User: The target is a Chitinophaga transposase IS200-like domain-containing protein: MNYLPGAFDVPLWYIVMHLKGASGILTQKRYCDVLAHRLNQDQANRLISVDDYLLLPDTLHLMVQEEALKFDVWWPAFRDQLLEELKELYLAGLKAGGASESADSLVWEPVSYELITSPEAFEHRVNEMLFLPVRKGLASDPEYYPYNSVNNKAGIDLQ

The starting minibinder is: MEERIEKLARILKRIIRRLGIDSGVIRFLLFQLQRAIRRGGDEEKIREVLEAFRRLIKDAGLEDVDPDEVDEMLIEIMKSRKGFYRVIMLLQ

In silico complex, binder last:
Amino acid sequence: MNYLPGAFDVPLWYIVMHLKGASGILTQKRYCDVLAHRLNQDQANRLISVDDYLLLPDTLHLMVQEEALKFDVWWPAFRDQLLEELKELYLAGLKAGGASESADSLVWEPVSYELITSPEAFEHRVNEMLFLPVRKGLASDPEYYPYNSVNNKAGIDLQ
Amino acid sequence: MEERIEKLARILKRIIRRLGIDSGVIRFLLFQLQRAIRRGGDEEKIREVLEAFRRLIKDAGLEDVDPDEVDEMLIEIMKSRKGFYRVIMLLQ
């Protein structure tokens, strides 16, 4: 029996983005703040809404629902603009340390995205995001990992 | 609060067991309720999800379960993300 018909009529996307080229920066406050600000701005403008997230030191998991923008429009712009801002921050840190290197090594690779069309797919990804920090040894229990939807240390609006 | 969370989880486990349904169905309904409450109280969606749980209780034959009490527990617990995730973890 279908107990909630139409639940997937509004597209829900699961996204995983791995940052190559710098070790463990995504959970450092400066970078985390840029990420949260971008997502919060897009939500305040009602372009998309963030339903769930997991932020690991080198990886971002997002579950987003479309609002004013279709995924095909929103996702490439978000991906590219976020990377540009992270590169600017990273380059500024290198210059302050006297380095003349560029931030060109920073890249989202690999990336994946999946349209969630069933309760089973939804449950699988929510459980994965919840328990992955434990499997990676970043927390002893899902309740203690800071940078997810439970504890929300990243400060992503979860309206 | 934890006592109510555990009681809700036990009722939900009984439903899963009695109907032989995928626990993902229950978890998805919980997420939909949590989202409806969070997004400014989408009253039509809240009512739809609460009615879905009432149908589940009836279909599972849980005659000892007061559906009004389940509605109250669902609303109270799903108001917070911590409550939602606590129930999810107990359903493992």

How does it sit?

Reply: All structures and binding outcomes here are computed predictions, not measurements. Binder helix 2 lies against target Leu4, Phe8 and Phe122, with salt bridges to Asp51 and Glu123. Helix 3 meets target Tyr3, and helix 5 reaches target Leu130, Phe131 and Val150. Each step makes a substitution in the reference, the best design so far.

User: Binder Leu19 grazes target Tyr3. Following p.Leu19His, how does binding compare?

Reply: It is predicted to bind comparably. Histidine rests against Tyr3 and hydrogen-bonds to it, without evident benefit.

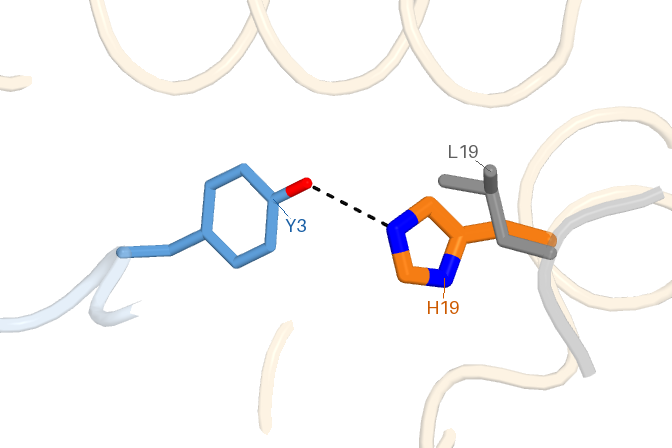
The p.Leu19His site, with the old side chain gray, the new one orange and target Tyr3 blue. Each close-up shows one of several predicted models, with close polar atoms joined by dashes; the text goes by what most predictions agree on, which may be fewer bonds.

User: Would p.Leu19Met, at that same glancing contact, improve our hit?

Reply: No, the predicted change is lateral. Methionine also only skims target Tyr3, suggesting a peripheral position. Leucine stays.

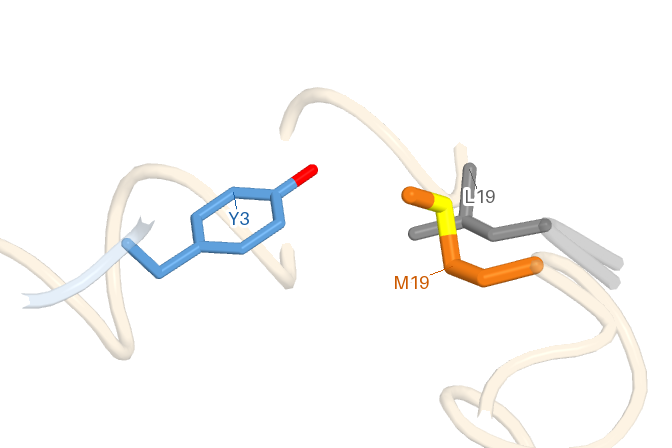
Binder p.Leu19Met beside target Tyr3.

User: In helix 5, binder Tyr85 hydrogen-bonds to target Asp52 and touches Ser149 and Val150. How would p.Tyr85Val change the interaction?

Reply: It likely wouldn't change predicted binding. Valine loses the hydrogen bond but meets target Leu130 and Val150, so nonpolar contact may suffice.

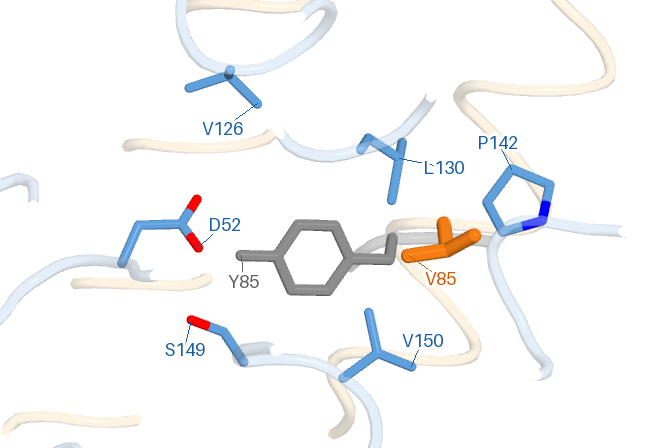
Binder p.Tyr85Val with target Asp52, Leu130, Ser149 and Val150.

User: Binder loop residue Asp22 lies near target Glu120 and Glu123. Where does p.Asp22Ser stand?

Reply: Far ahead in the predictions, and it becomes the reference. Serine contacts Glu120 and hydrogen-bonds to it. Replacing a negative charge beside two glutamates with a hydroxyl plausibly helps, though that may depend on the surrounding sequence.

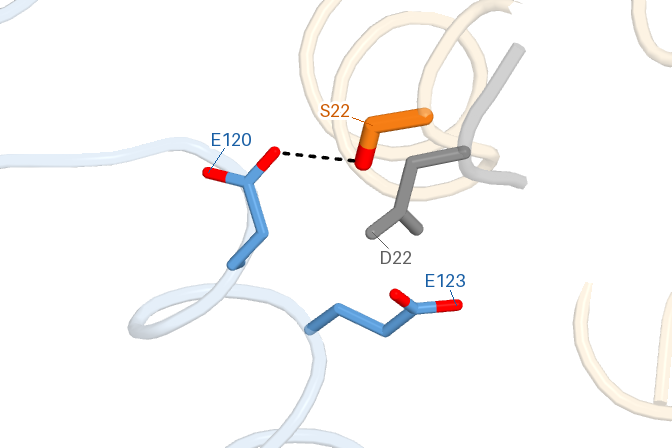
Binder p.Asp22Ser with target Glu120 and Glu123.

User: Binder Leu56, in helix 3, leans on target Tyr3. Explain what p.Leu56Met does.

Reply: It leaves predicted binding unchanged. Methionine keeps the contact, apparently serving as an equivalent hydrophobic partner for the ring.

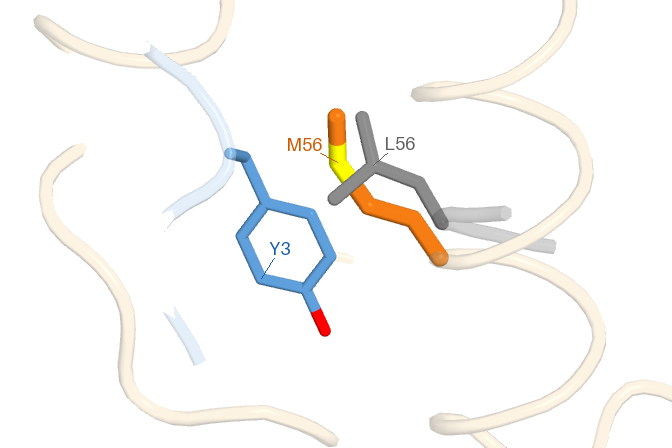
Binder p.Leu56Met beside target Tyr3.

User: Nearby, binder Ala52 now only brushes target Tyr3. Is p.Ala52Thr stronger, weaker or no change?

Reply: A stronger predicted binder, and it is carried forward. Threonine sits against Tyr3, probably filling space that alanine leaves open.

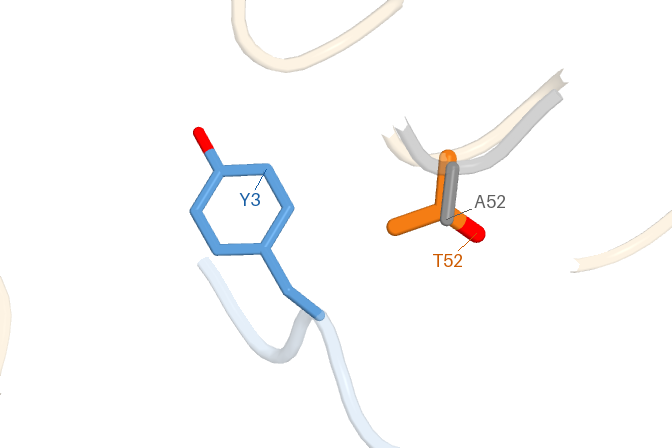
Binder p.Ala52Thr beside target Tyr3.

User: With p.Thr52Leu replacing that threonine against target Tyr3, how does the binder compare?

Reply: Modelled binding is comparable, so threonine stays. Leucine touches Tyr3 and also target Pro5, suggesting that extra bulk adds little once the ring is reached.

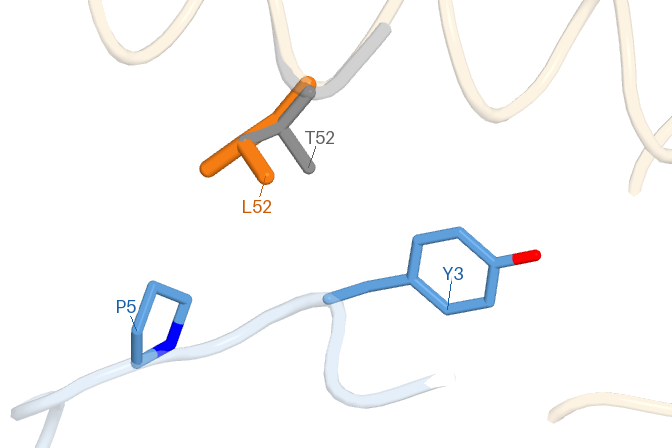
Binder p.Thr52Leu with target Tyr3 and Pro5.

User: Binder Ser23, in helix 2, hydrogen-bonds to target Glu123. Would p.Ser23Gln be an improvement?

Reply: No, a predicted setback. Glutamine hardly engages Glu123, and binder Arg27 loses its salt bridge there too. The longer side chain probably cannot place its donor where serine does.

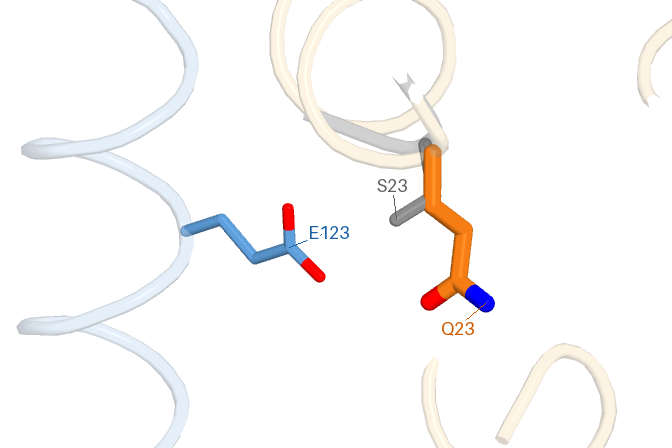
Binder p.Ser23Gln beside target Glu123.

User: Binder Tyr85 still bonds to target Asp52 and now contacts Leu130 alongside Ser149 and Val150. How would p.Tyr85Asn change the interaction?

Reply: It is expected to weaken it. Asparagine touches Leu130 and Val150 but loses the Asp52 bond. Valine loses that too without penalty in the earlier background, so the likelier problem is a polar amide on a hydrophobic patch.

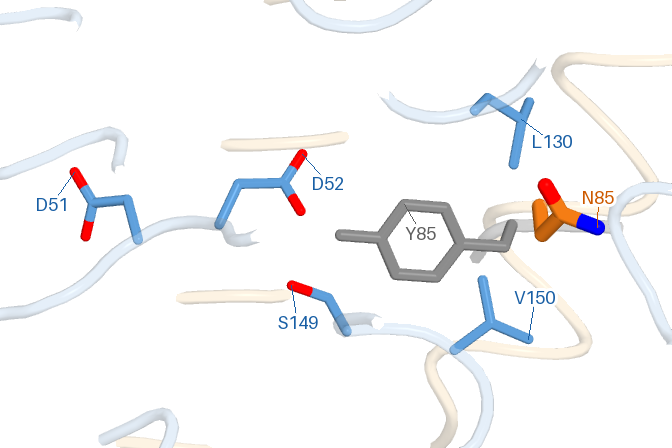
Binder p.Tyr85Asn with target Asp52, Leu130, Ser149 and Val150.

User: In helix 3, binder Arg55 rests on target Tyr3 and hydrogen-bonds to the backbone of Asn2. Where does p.Arg55His stand?

Reply: Level with the reference, as modelled. Histidine trades both contacts for one with target Met1, so neither seems essential.

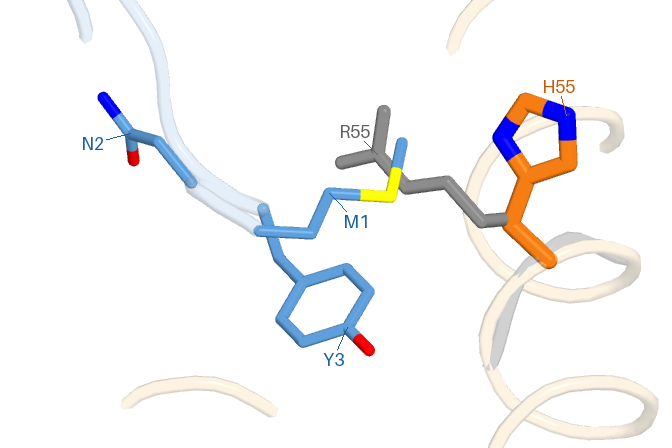
Binder p.Arg55His with target Met1, Asn2 and Tyr3.

User: Explain what p.Arg55Ile does in place of the same arginine.

Reply: Computed binding is unchanged. Isoleucine scarcely reaches target Tyr3, further suggesting that this position contributes little.

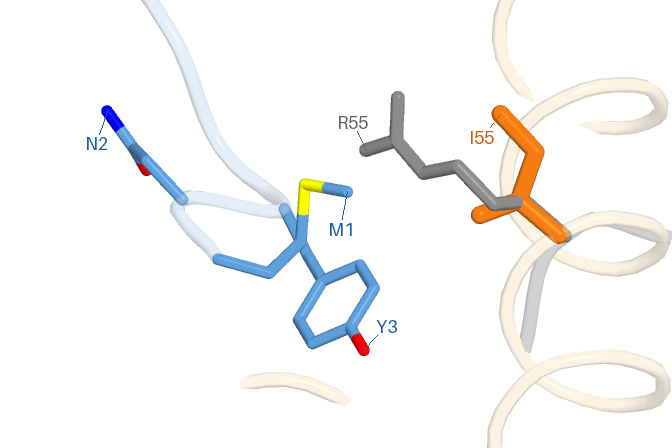
Binder p.Arg55Ile with target Met1, Asn2 and Tyr3.

User: Binder Arg27, in helix 2, lies against target Glu123, forms a salt bridge with it and hydrogen-bonds to Asn127. Sort p.Arg27Val: stronger, weaker or no change?

Reply: Stronger by prediction, making it the new reference. Valine gives up both polar bonds and nestles against target Phe122 and Glu123, while binder Ile88 gains contact with target Leu130. The added hydrophobic contact may outweigh the bonds of a flexible arginine.

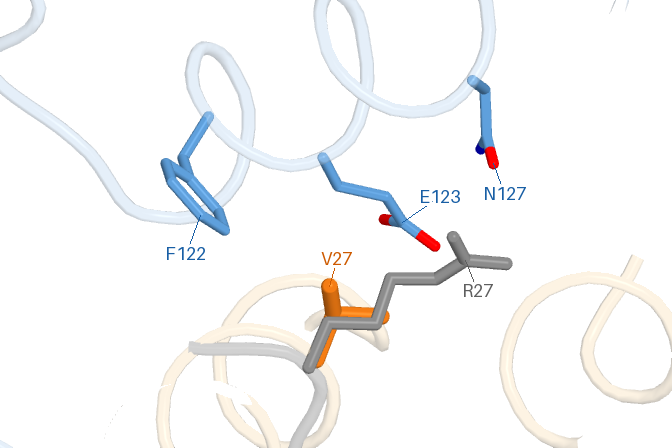
Binder p.Arg27Val with target Phe122, Glu123 and Asn127.

User: The binder's terminal Gln92 hydrogen-bonds to target Asn127 and touches Phe131. How does binding compare following p.Gln92Phe?

Reply: It is predicted to be comparable. Phenylalanine contacts target Glu123, Asn127 and Phe131, perhaps offsetting the lost bond.

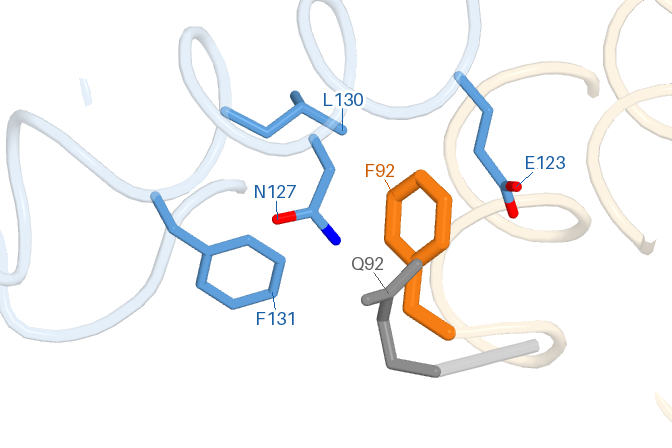
Binder p.Gln92Phe with target Glu123, Asn127, Leu130 and Phe131.

User: Would replacing that glutamine through p.Gln92Val improve our hit?

Reply: No, it is a sideways move in the predictions. Valine retains only target Phe131, so the hydrogen bond appears dispensable.

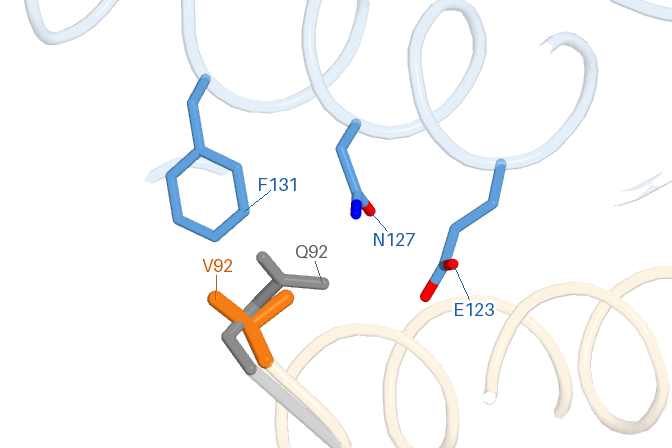
Binder p.Gln92Val with target Glu123, Asn127 and Phe131.

User: Binder Met89, in helix 5, meets target Leu130, Pro142 and Glu143. How would p.Met89Gln affect binding?

Reply: No change is expected. Glutamine keeps Pro142 and picks up target Phe131 in place of the others, apparently an even exchange.

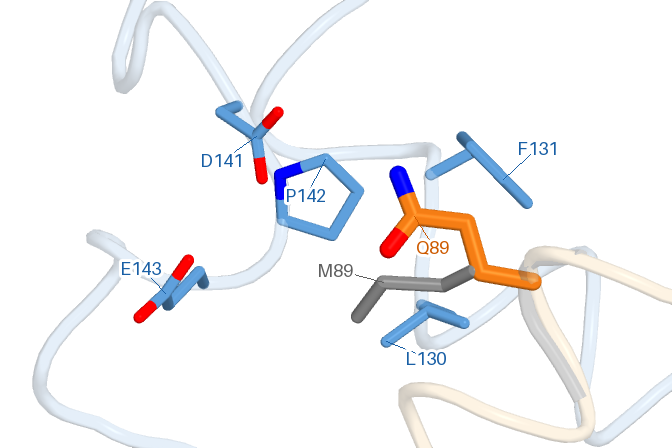
Binder p.Met89Gln with target Leu130, Phe131, Pro142 and Glu143.

User: Binder loop residue Arg39 currently just skims target Gln159. Where does p.Arg39Thr stand?

Reply: Level with the reference in predicted binding. Threonine makes fuller contact with Gln159, but this end of the target chain seems to offer little.

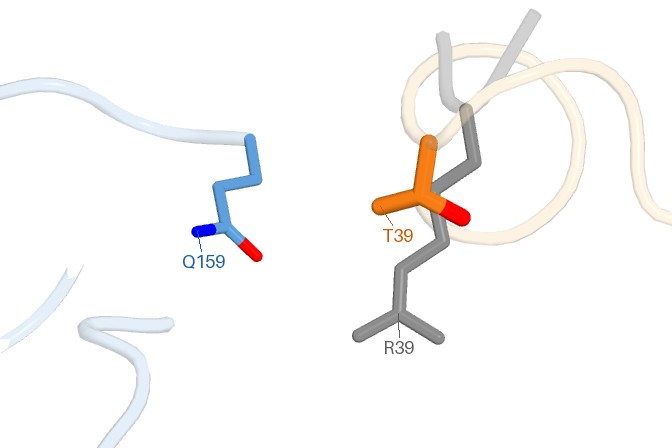
Binder p.Arg39Thr beside target Gln159.

User: Binder Ser22 touches and hydrogen-bonds to target Glu120. Explain what p.Ser22Asp does.

Reply: It leaves predicted binding about the same, so serine stays. Aspartate still touches Glu120, but loses the bond and returns negative charge beside target Glu120 and Glu123. The contacts don't explain why reversing a large gain costs so little. The binder now carries Val27 and Thr52, so context may matter, and charge repulsion alone is an incomplete explanation.

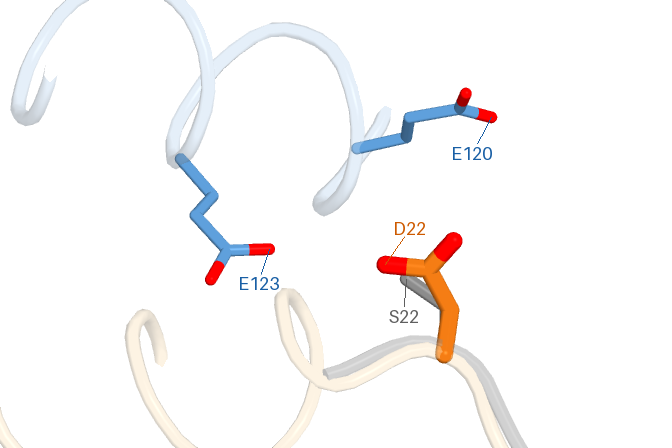
Binder p.Ser22Asp with target Glu120 and Glu123.

User: Which design ranks best overall?

Reply: The p.Asp22Ser + p.Arg27Val + p.Ala52Thr variant, predicted to bind far better than the start: MEERIEKLARILKRIIRRLGISSGVIVFLLFQLQRAIRRGGDEEKIREVLETFRRLIKDAGLEDVDPDEVDEMLIEIMKSRKGFYRVIMLLQ

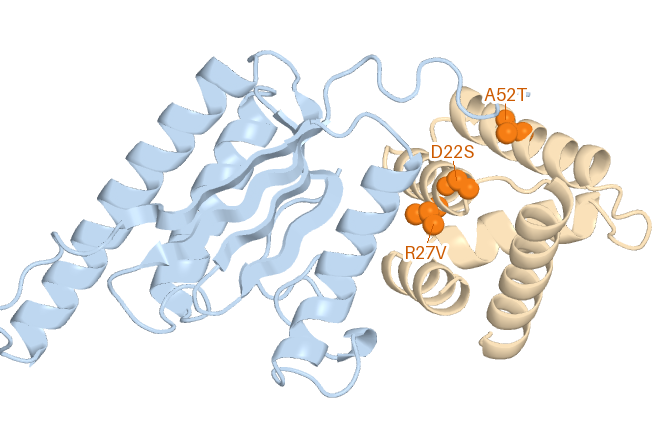
The whole complex, with the target pale blue, the binder pale orange and side chains differing from the start as orange spheres.

User: What does this target want from a binder?

Reply: The predictions favor a hydrophobic face on helix 2. Binder Val25, Phe28, Leu29 and Phe31 cover the surface around target Leu4 and Phe122, and binder Arg35 pairs with target Asp51, though none of these is varied here. At binder position 27, compact valine beats arginine despite the lost salt bridge.

Beside target Glu120 and Glu123, the predictions favor small hydrogen-bond donors: serine at binder position 23 and, less consistently, at 22. Binder position 52 benefits from enough bulk to reach target Tyr3, as threonine or leucine supplies, while 56 accepts leucine or methionine. Position 85 suits tyrosine or valine, which offer nonpolar surface to target Leu130 and Val150.

Binder positions 19, 39, 55, 89 and 92 tolerate the substitutions tried without gaining from them. The changes to avoid, by these predictions, are lengthening binder Ser23 to glutamine and putting a polar asparagine at position 85.